Student: The target is an EthD domain-containing protein from Alphaproteobacteria: MIKVTILYPNTPGSKFDFDYYLSVHMPLSIARLGAAMTSITVERVVDPGAPWPSPQYTAICSFICESRAAYEAAFFPHMAELQADIPNYTDTEQVVLVSEIAIDHCTPATPADWTIAHA

The starting minibinder is: GEEEEEDEEEKRELFDRAMREFEKELRKMQRKFEKKKKKNGKDEKAERKYRRRARRFFRNFHRWFRHFFDPVEDERFFERFRRLYNMFLR

Co-folded model of the target and the binder:
């Protein structure tokens, strides 16, 4: 299983329109890619304030696909359309990471519910 | 192995489809700008906005594509990509 992670930079003067992203871009992305994705997470990066540095990223999107081939087959036909929408919500250049999932563990409400992911 | 050639063919077909959609989106961007220019006349701010959006679109598409394709082994991709850049941004 793979995880695709998209990081949107936080640089001085940069813009990220979360309302457009959540109400327009993400519904479009889900409509095009949703059958291939097993989960989707969108995150607002928390600014911890002084004395900590400003975060390097303002938004993160991640999703899981069964394989790299499944991701490619689902994304390639729609990539141009989805990327053409990016200027409508940000003026930054996103970073894309593709990862193999090594551990997939959820901390349960009680310790007895723990499940160990297989390698 | 022996099935590598069939996998390469499928990947090439996906690439060709992606490049057709890429060109289609570039043409949409260009048509929007030309329609605005016809209606409002010359507008340096609008032209700068169009060029900025198109350049980012090229850069993002190229960056994403390099995650999946080797520029040495898939020389056709980079030649086609270069031709599109010249068509829309020169």
């Amino acid at each position: 299983m793979i995880k695709v992670t998209i990081l949107y930079p936080n640089t001085p003067g940069s813009k990220f329109d979360f309302d457009y992203y959540l109400s327009v871009h993400m519904p479009l992305s889900i409509a095009r890619l949703g059958a291939a994705m097993t989960s989707i997470t969108v995150e607002r990066v928390v600014d911890p304030g002084a004395p900590w540095p400003s975060p390097q990223y303002t938004a993160i999107c991640s999703f899981i696909c069964e394989s790299r081939a499944a991701y490619e087959a689902a994304f390639f036909p729609h990539m141009a359309e989805l990327q053409a929408d990016i200027p409508n919500y940000t003026d930054t250049e996103q970073v894309v990471l593709v990862s193999e999932i090594a551990i997939d563990h959820c901390t349960p409400a009680t310790p007895a519910d723990w499940t160990i992911a297989h390698a | 192995g022996e099935e590598e050639e069939e996998d390469e063919e499928e990947k090439r077909e996906l690439f060709d489809r992606a490049m057709r959609e890429f060109e289609k989106e570039l043409r949409k961007m260009q048509r929007k700008f030309e329609k605005k220019k016809k209606k409002n006349g010359k507008d340096e701010k609008a032209e700068r906005k169009y060029r900025r959006r198109a350049r980012r679109f090229f850069r993002n598409f190229h960056r994403w594509f390099r995650h999946f394709f080797d520029p040495v082994e898939d020389e056709r991709f980079f030649e086609r990509f270069r031709r599109l850049y010249n068509m829309f941004l020169r």

Tutor: Every structure and outcome here is a computed prediction, not a measurement.

Student: What does M29F+H67E do to the binder? Met29 grazes target Ala84, and His67 hydrogen-bonds with target Arg68 and Val96.

Tutor: It is predicted to weaken binding, so the starting design remains the template. No reliable pose emerges, and either substitution could be responsible.

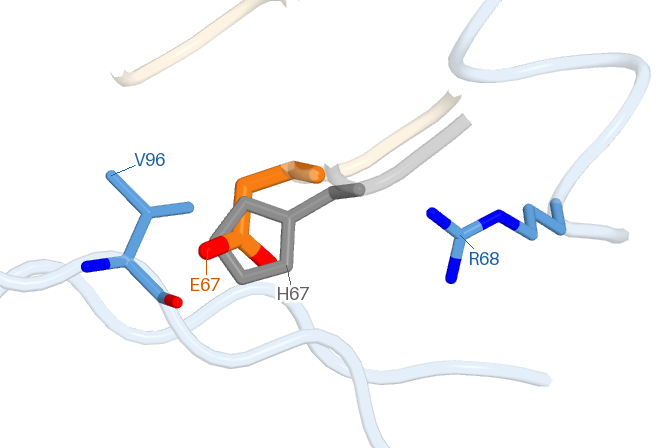
H67E beside Arg68 and Val96, with the old side chain gray, the new one orange and target residues blue. Each close-up shows one of several predicted models, with close polar atoms joined by dashes; the text follows the consensus of the predictions, so the two can differ.

Student: And F57W+F69N? Phe57 rests on target Ala80, Gln83 and Ala84, and Phe69 on target Phe76.

Tutor: Predicted affinity decreases, again without a dependable pose. Tryptophan may be too bulky, or asparagine too polar.

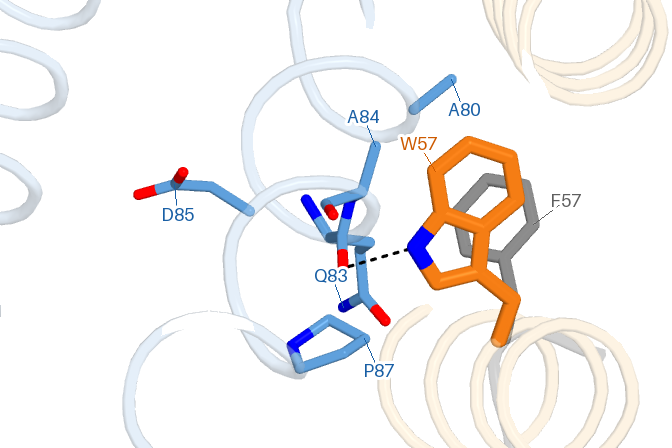
F57W near target Ala80, Gln83 and Ala84.

Student: What about N60Q+F68Y? Asn60 skims target Gln83, Ile86, Glu93 and Gln94, while Phe68 meets target Arg68, Tyr71, Glu72 and Phe76.

Tutor: The pair is predicted to be tolerated, but is not kept. Gln60 hydrogen-bonds to target Gln94, while Tyr68 retains only Glu72 and Phe76. Gains and losses may cancel.

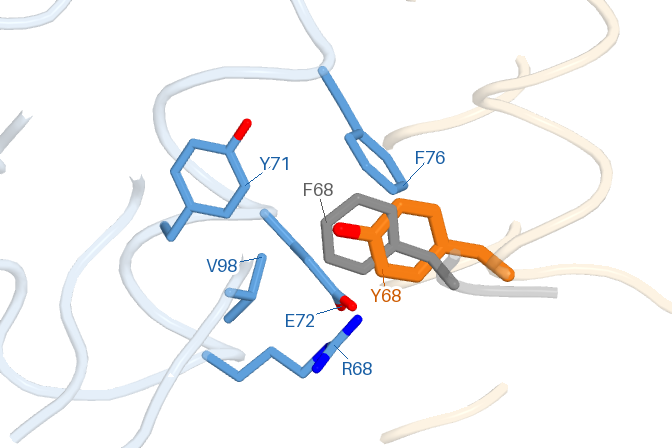
F68Y among target Arg68, Tyr71, Glu72 and Phe76.

Student: How does E21G+R56F fare? Glu21 brushes target Pro77 and Ala80, and Arg56 lies against target Asp91, hydrogen-bonding to its backbone.

Tutor: This mutant is predicted to bind much more tightly and becomes the template. Phe56 covers target Ile86, Pro87, Asp91 and Thr92, while Gly21 hardly reaches Ala80. The ring plausibly buries nonpolar surface, though removing the glutamate may also help.

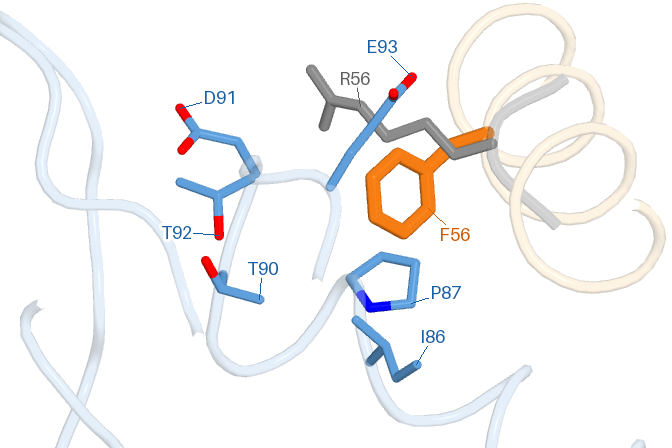
R56F by target Ile86, Pro87, Asp91 and Thr92.

Student: Take L14V. Leu14, on the binder's first helix, contacts target Glu72, Ala73 and Phe76.

Tutor: It is predicted to be damaging. Val14 keeps only Phe76, probably because it is too short to span the patch.

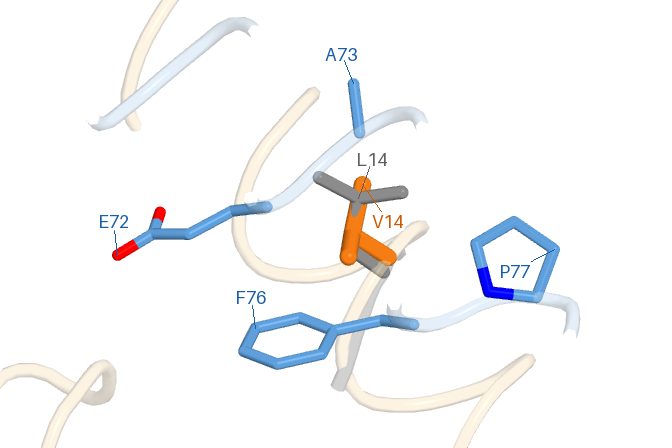
L14V opposite target Glu72, Ala73 and Phe76.

Student: And L14F+E25V? Besides that leucine, it replaces Glu25, which lies along target Ala80, Glu81 and Ala84.

Tutor: Predicted affinity decreases sharply. With no trustworthy pose, contacts cannot explain why.

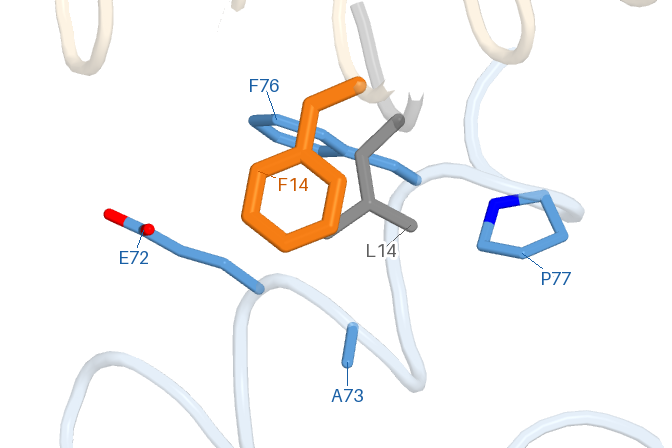
L14F near target Glu72, Ala73 and Phe76.

Student: What of A18Y+G21W? Both old residues graze target Ala80, and Ala18 also grazes Phe76.

Tutor: By the model, this mutant is far less likely to bind, and it has no credible pose. Large rings may not fit where the binder's first helix passes the target.

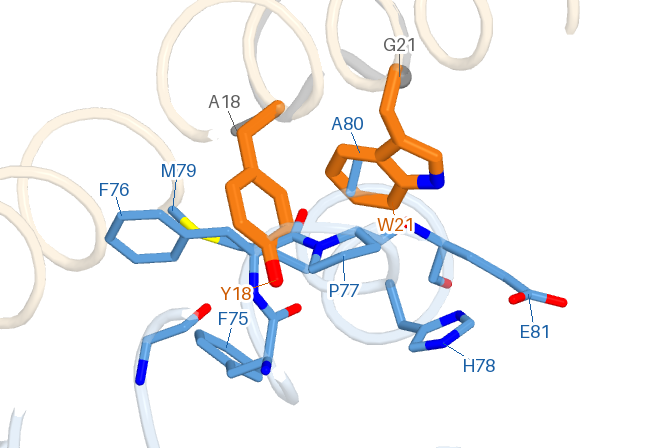
A18Y+G21W laid onto the earlier pose, near target Phe76, Pro77 and Ala80.

Student: How about R53H+N60S? Arg53 leans on target Pro87 and hydrogen-bonds to Asn88, while Asn60 has only glancing contacts.

Tutor: It is predicted to bind more weakly. Ser60 hydrogen-bonds to target Gln83, and His53 keeps Pro87 but loses Asn88, perhaps lacking arginine's reach.

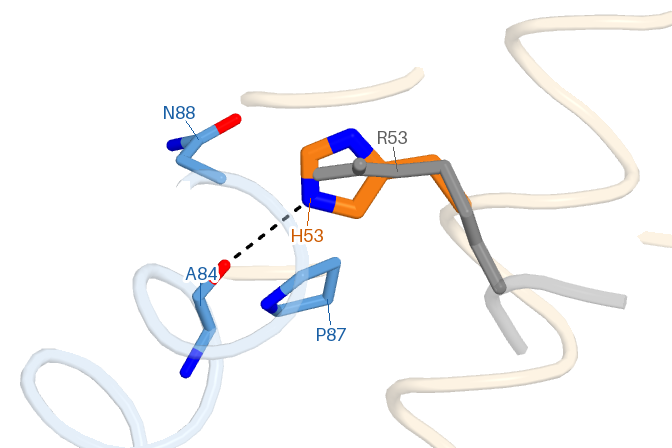
R53H beside target Pro87 and Asn88.

Student: And R53E alone, at that same contact with target Pro87 and Asn88?

Tutor: Predicted affinity decreases. Glu53 makes no lasting contact, and binder Met29 leaves target Ala84. The site seems to suit a long hydrogen-bond donor, which glutamate is not.

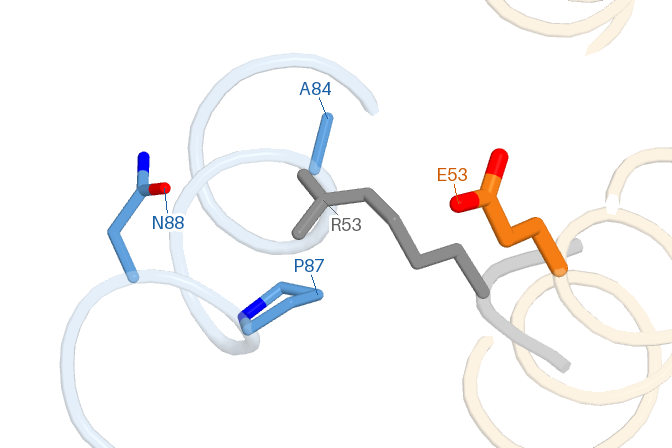
R53E near target Ala84, Pro87 and Asn88.

Student: What does N60Y+W64H do? Asn60 touches little, while Trp64 nestles among target Ile6, Phe75, Met79, Gln83, Gln94 and Val96.

Tutor: It is predicted to be severely damaging. Tyr60 gains packing and hydrogen bonds around target Thr92 and Gln94. His64 hydrogen-bonds to target Tyr71 but loses Ile6, Gln83 and Gln94. New polar contacts may not repay an underfilled hydrophobic pocket, though Tyr60 could share the blame.

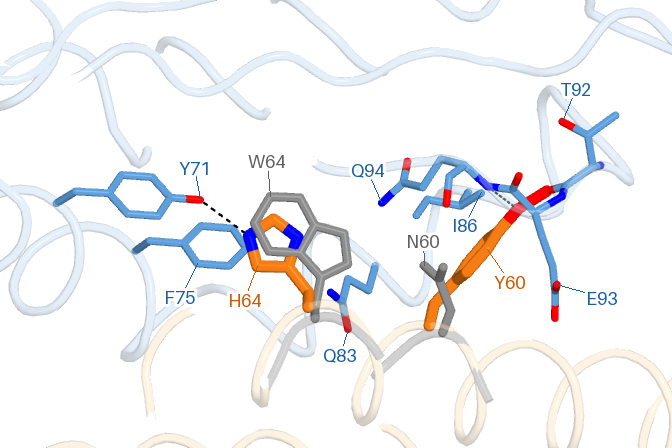
N60Y+W64H among target Tyr71, Phe75, Gln83, Thr92 and Gln94.

Student: And F61V? Phe61 covers target Met79 and Ala80, and its backbone hydrogen-bonds to Gln83.

Tutor: It is predicted to weaken binding. Val61 touches Met79 and Gln83, but the Ala80 contact and hydrogen bond disappear. Valine probably fills too little space.

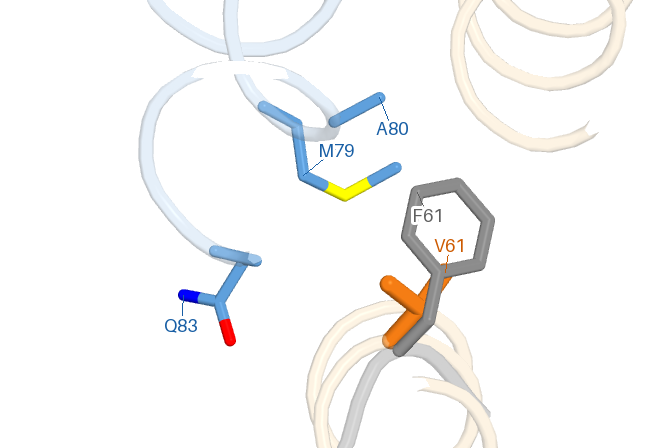
F61V against target Met79, Ala80 and Gln83.

Student: Consider M29V+R53M. Met29 sits on target Ala84, and Arg53 engages target Pro87 and Asn88.

Tutor: The mutant is predicted to bind much more weakly. Val29 loses contact, and Met53 keeps Pro87 but not the Asn88 hydrogen bond. The losses may add up.

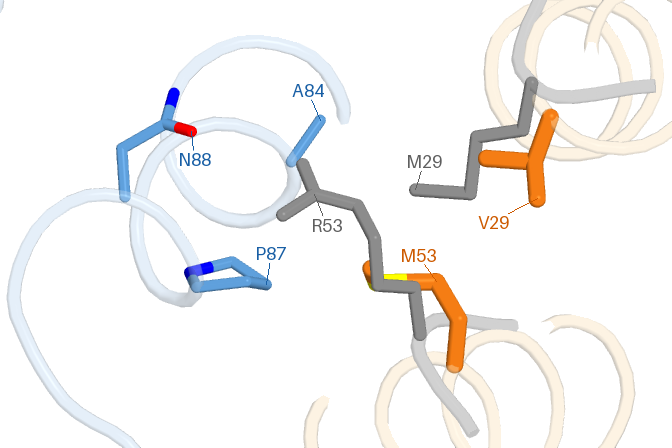
M29V+R53M near target Ala84, Pro87 and Asn88.

Student: What about F57L, where the ring rests on target Ala80, Gln83 and Ala84?

Tutor: It is predicted to be advantageous and joins the template. Leu57 keeps those partners, and binder Arg53 trades target Pro87 for a hydrogen bond to the Ala84 backbone. A smaller hydrophobic group may sit better against this shallow, alanine-lined surface.

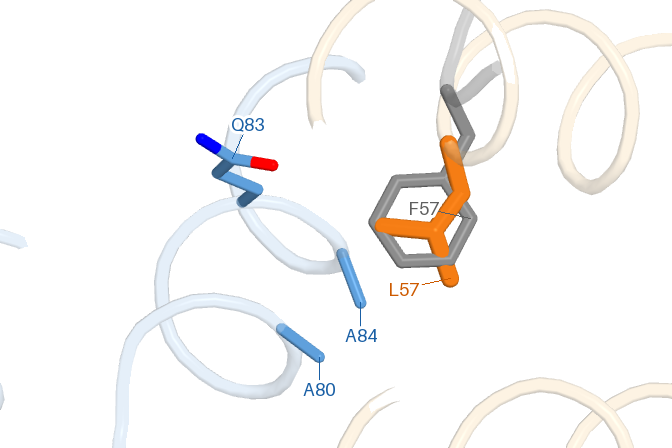
F57L against target Ala80, Gln83 and Ala84.

Student: And E25T+N60I? Glu25 now contacts target Ala80 and Glu81, and Asn60 contacts target Gln83.

Tutor: Predicted affinity decreases steeply. Ile60 adds target Ile86, but Thr25 only skims the target, and binder Met29 and Arg53 lose Ala84. Shortening residue 25 may loosen this region, although neither substitution is isolated.

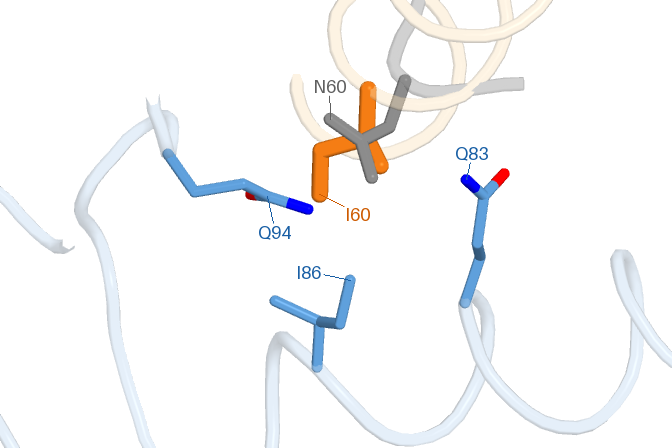
N60I near target Gln83, Ile86 and Gln94.

Student: How does L14W+N60Q fare? Leu14 spans target Glu72, Ala73, Phe76 and Pro77, with Asn60 on target Gln83.

Tutor: The model finds it less likely to bind. Gln60 keeps Gln83, but Trp14 retains only Ala73 and Phe76. Since N60Q appeared in a tolerated mutant, a poorly fitting tryptophan is the likelier cause.

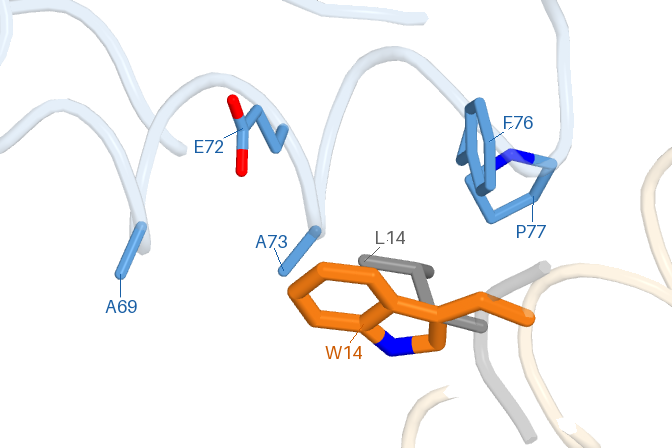
L14W opposite target Glu72, Ala73, Phe76 and Pro77.

Student: What of R17F+R59Y? Arg17 lies on target Pro77, and Arg59 lightly touches target Glu93.

Tutor: It is predicted to be damaging. Neither ring holds a contact. Flexible, charged side chains may suit these edges better.

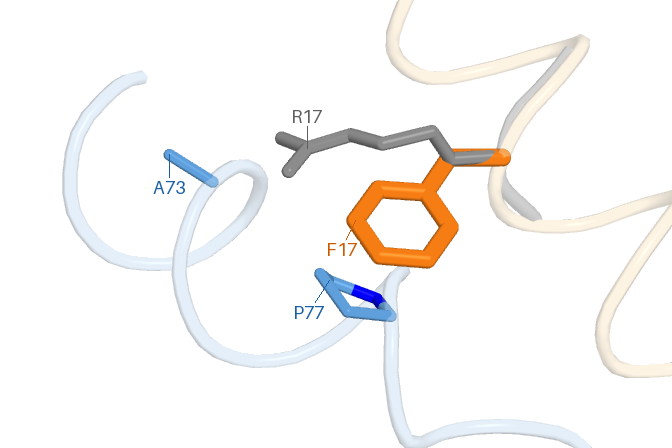
R17F near target Ala73 and Pro77.

Student: And L14F+R53E? Leu14 covers that patch around target Phe76, while Arg53 hydrogen-bonds to target Ala84 and Asn88.

Tutor: It is predicted to weaken binding greatly. The pose shifts: Phe14 loses target Glu72, Glu53 disengages, and binder Phe56 leaves target Ile86 and Pro87. Binder Glu25 also nears target Glu81, where like charges may repel. R53E was unfavorable alone, and Phe14 may compound that.

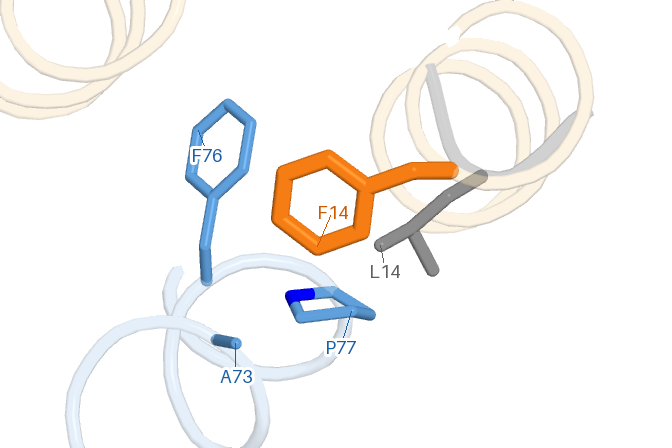
L14F with the old binder laid onto the new pose, near target Ala73, Phe76 and Pro77.

Student: What about D70Q? Asp70 sits in a binder loop without steady target contact.

Tutor: Predicted affinity is essentially unchanged, and the template stays. Gln70 makes no steady contact either, which probably explains it.

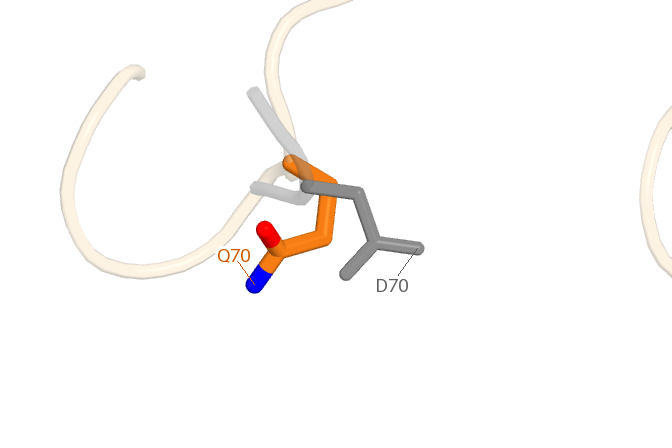
D70Q, with no target residue close enough to draw.

Student: And F22L+F69L? Phe22 grazes target Ala80, and Phe69 rests on target Phe76.

Tutor: The pair is predicted to strengthen binding and is kept. Leu22 still only grazes Ala80 and Leu69 loses contact, but binder Phe15 now meets target Phe76. Repacking within the binder may help, though the contacts do not settle it.

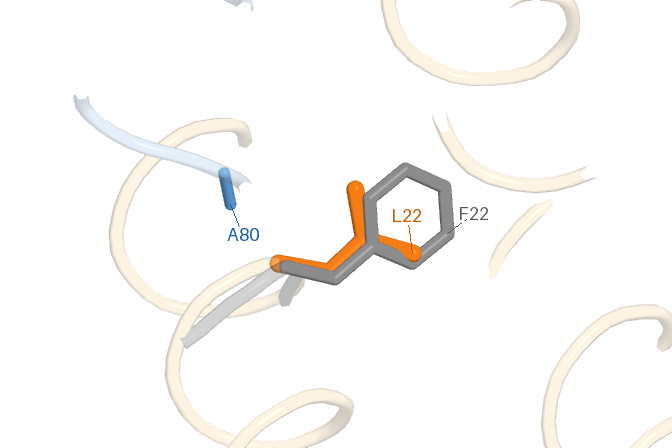
F22L near target Ala80.

Student: Which design comes out best?

Tutor: That one, carrying E21G+F22L+R56F+F57L+F69L, is predicted to bind far more tightly than the start, with a confidently modelled interface: GEEEEEDEEEKRELFDRAMRGLEKELRKMQRKFEKKKKKNGKDEKAERKYRRRARFLFRNFHRWFRHFLDPVEDERFFERFRRLYNMFLR

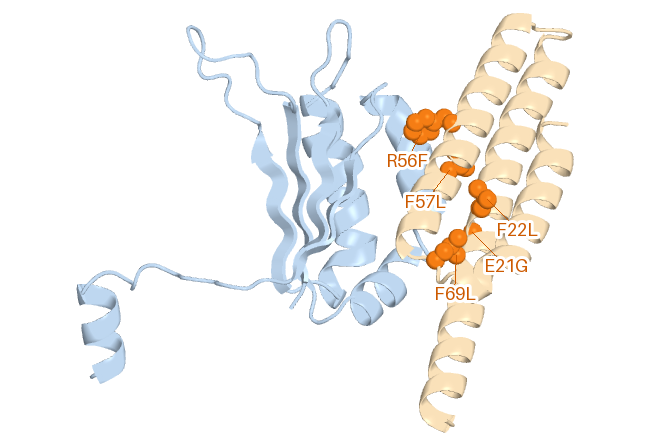
The final complex, target pale blue and binder pale orange, with side chains that differ from the start as orange spheres.

Student: So what does this target want from a binder?

Tutor: The predictions favor a hydrophobic core with side chains sized to fit. Binder Trp64 fills the pocket around target Ile6, Phe75 and Met79, flanked by aromatic Phe61, Phe65 and Phe68. Leucine suits position 14, by target Phe76, and position 57, by target Ala80 and Ala84. Phe56, kept together with Gly21, covers target Ile86 and Pro87.

Around the edge, they favor Arg53 hydrogen-bonding to target Asn88, Arg59 and Arg63 pairing with target Glu93, and His67 reaching the target's Val96 backbone. They disfavor valine at binder positions 14 and 61, and glutamate at 53. Paired substitutions also caution against large rings at 14, 18 and 21, and against shortening 25, 29 or 64.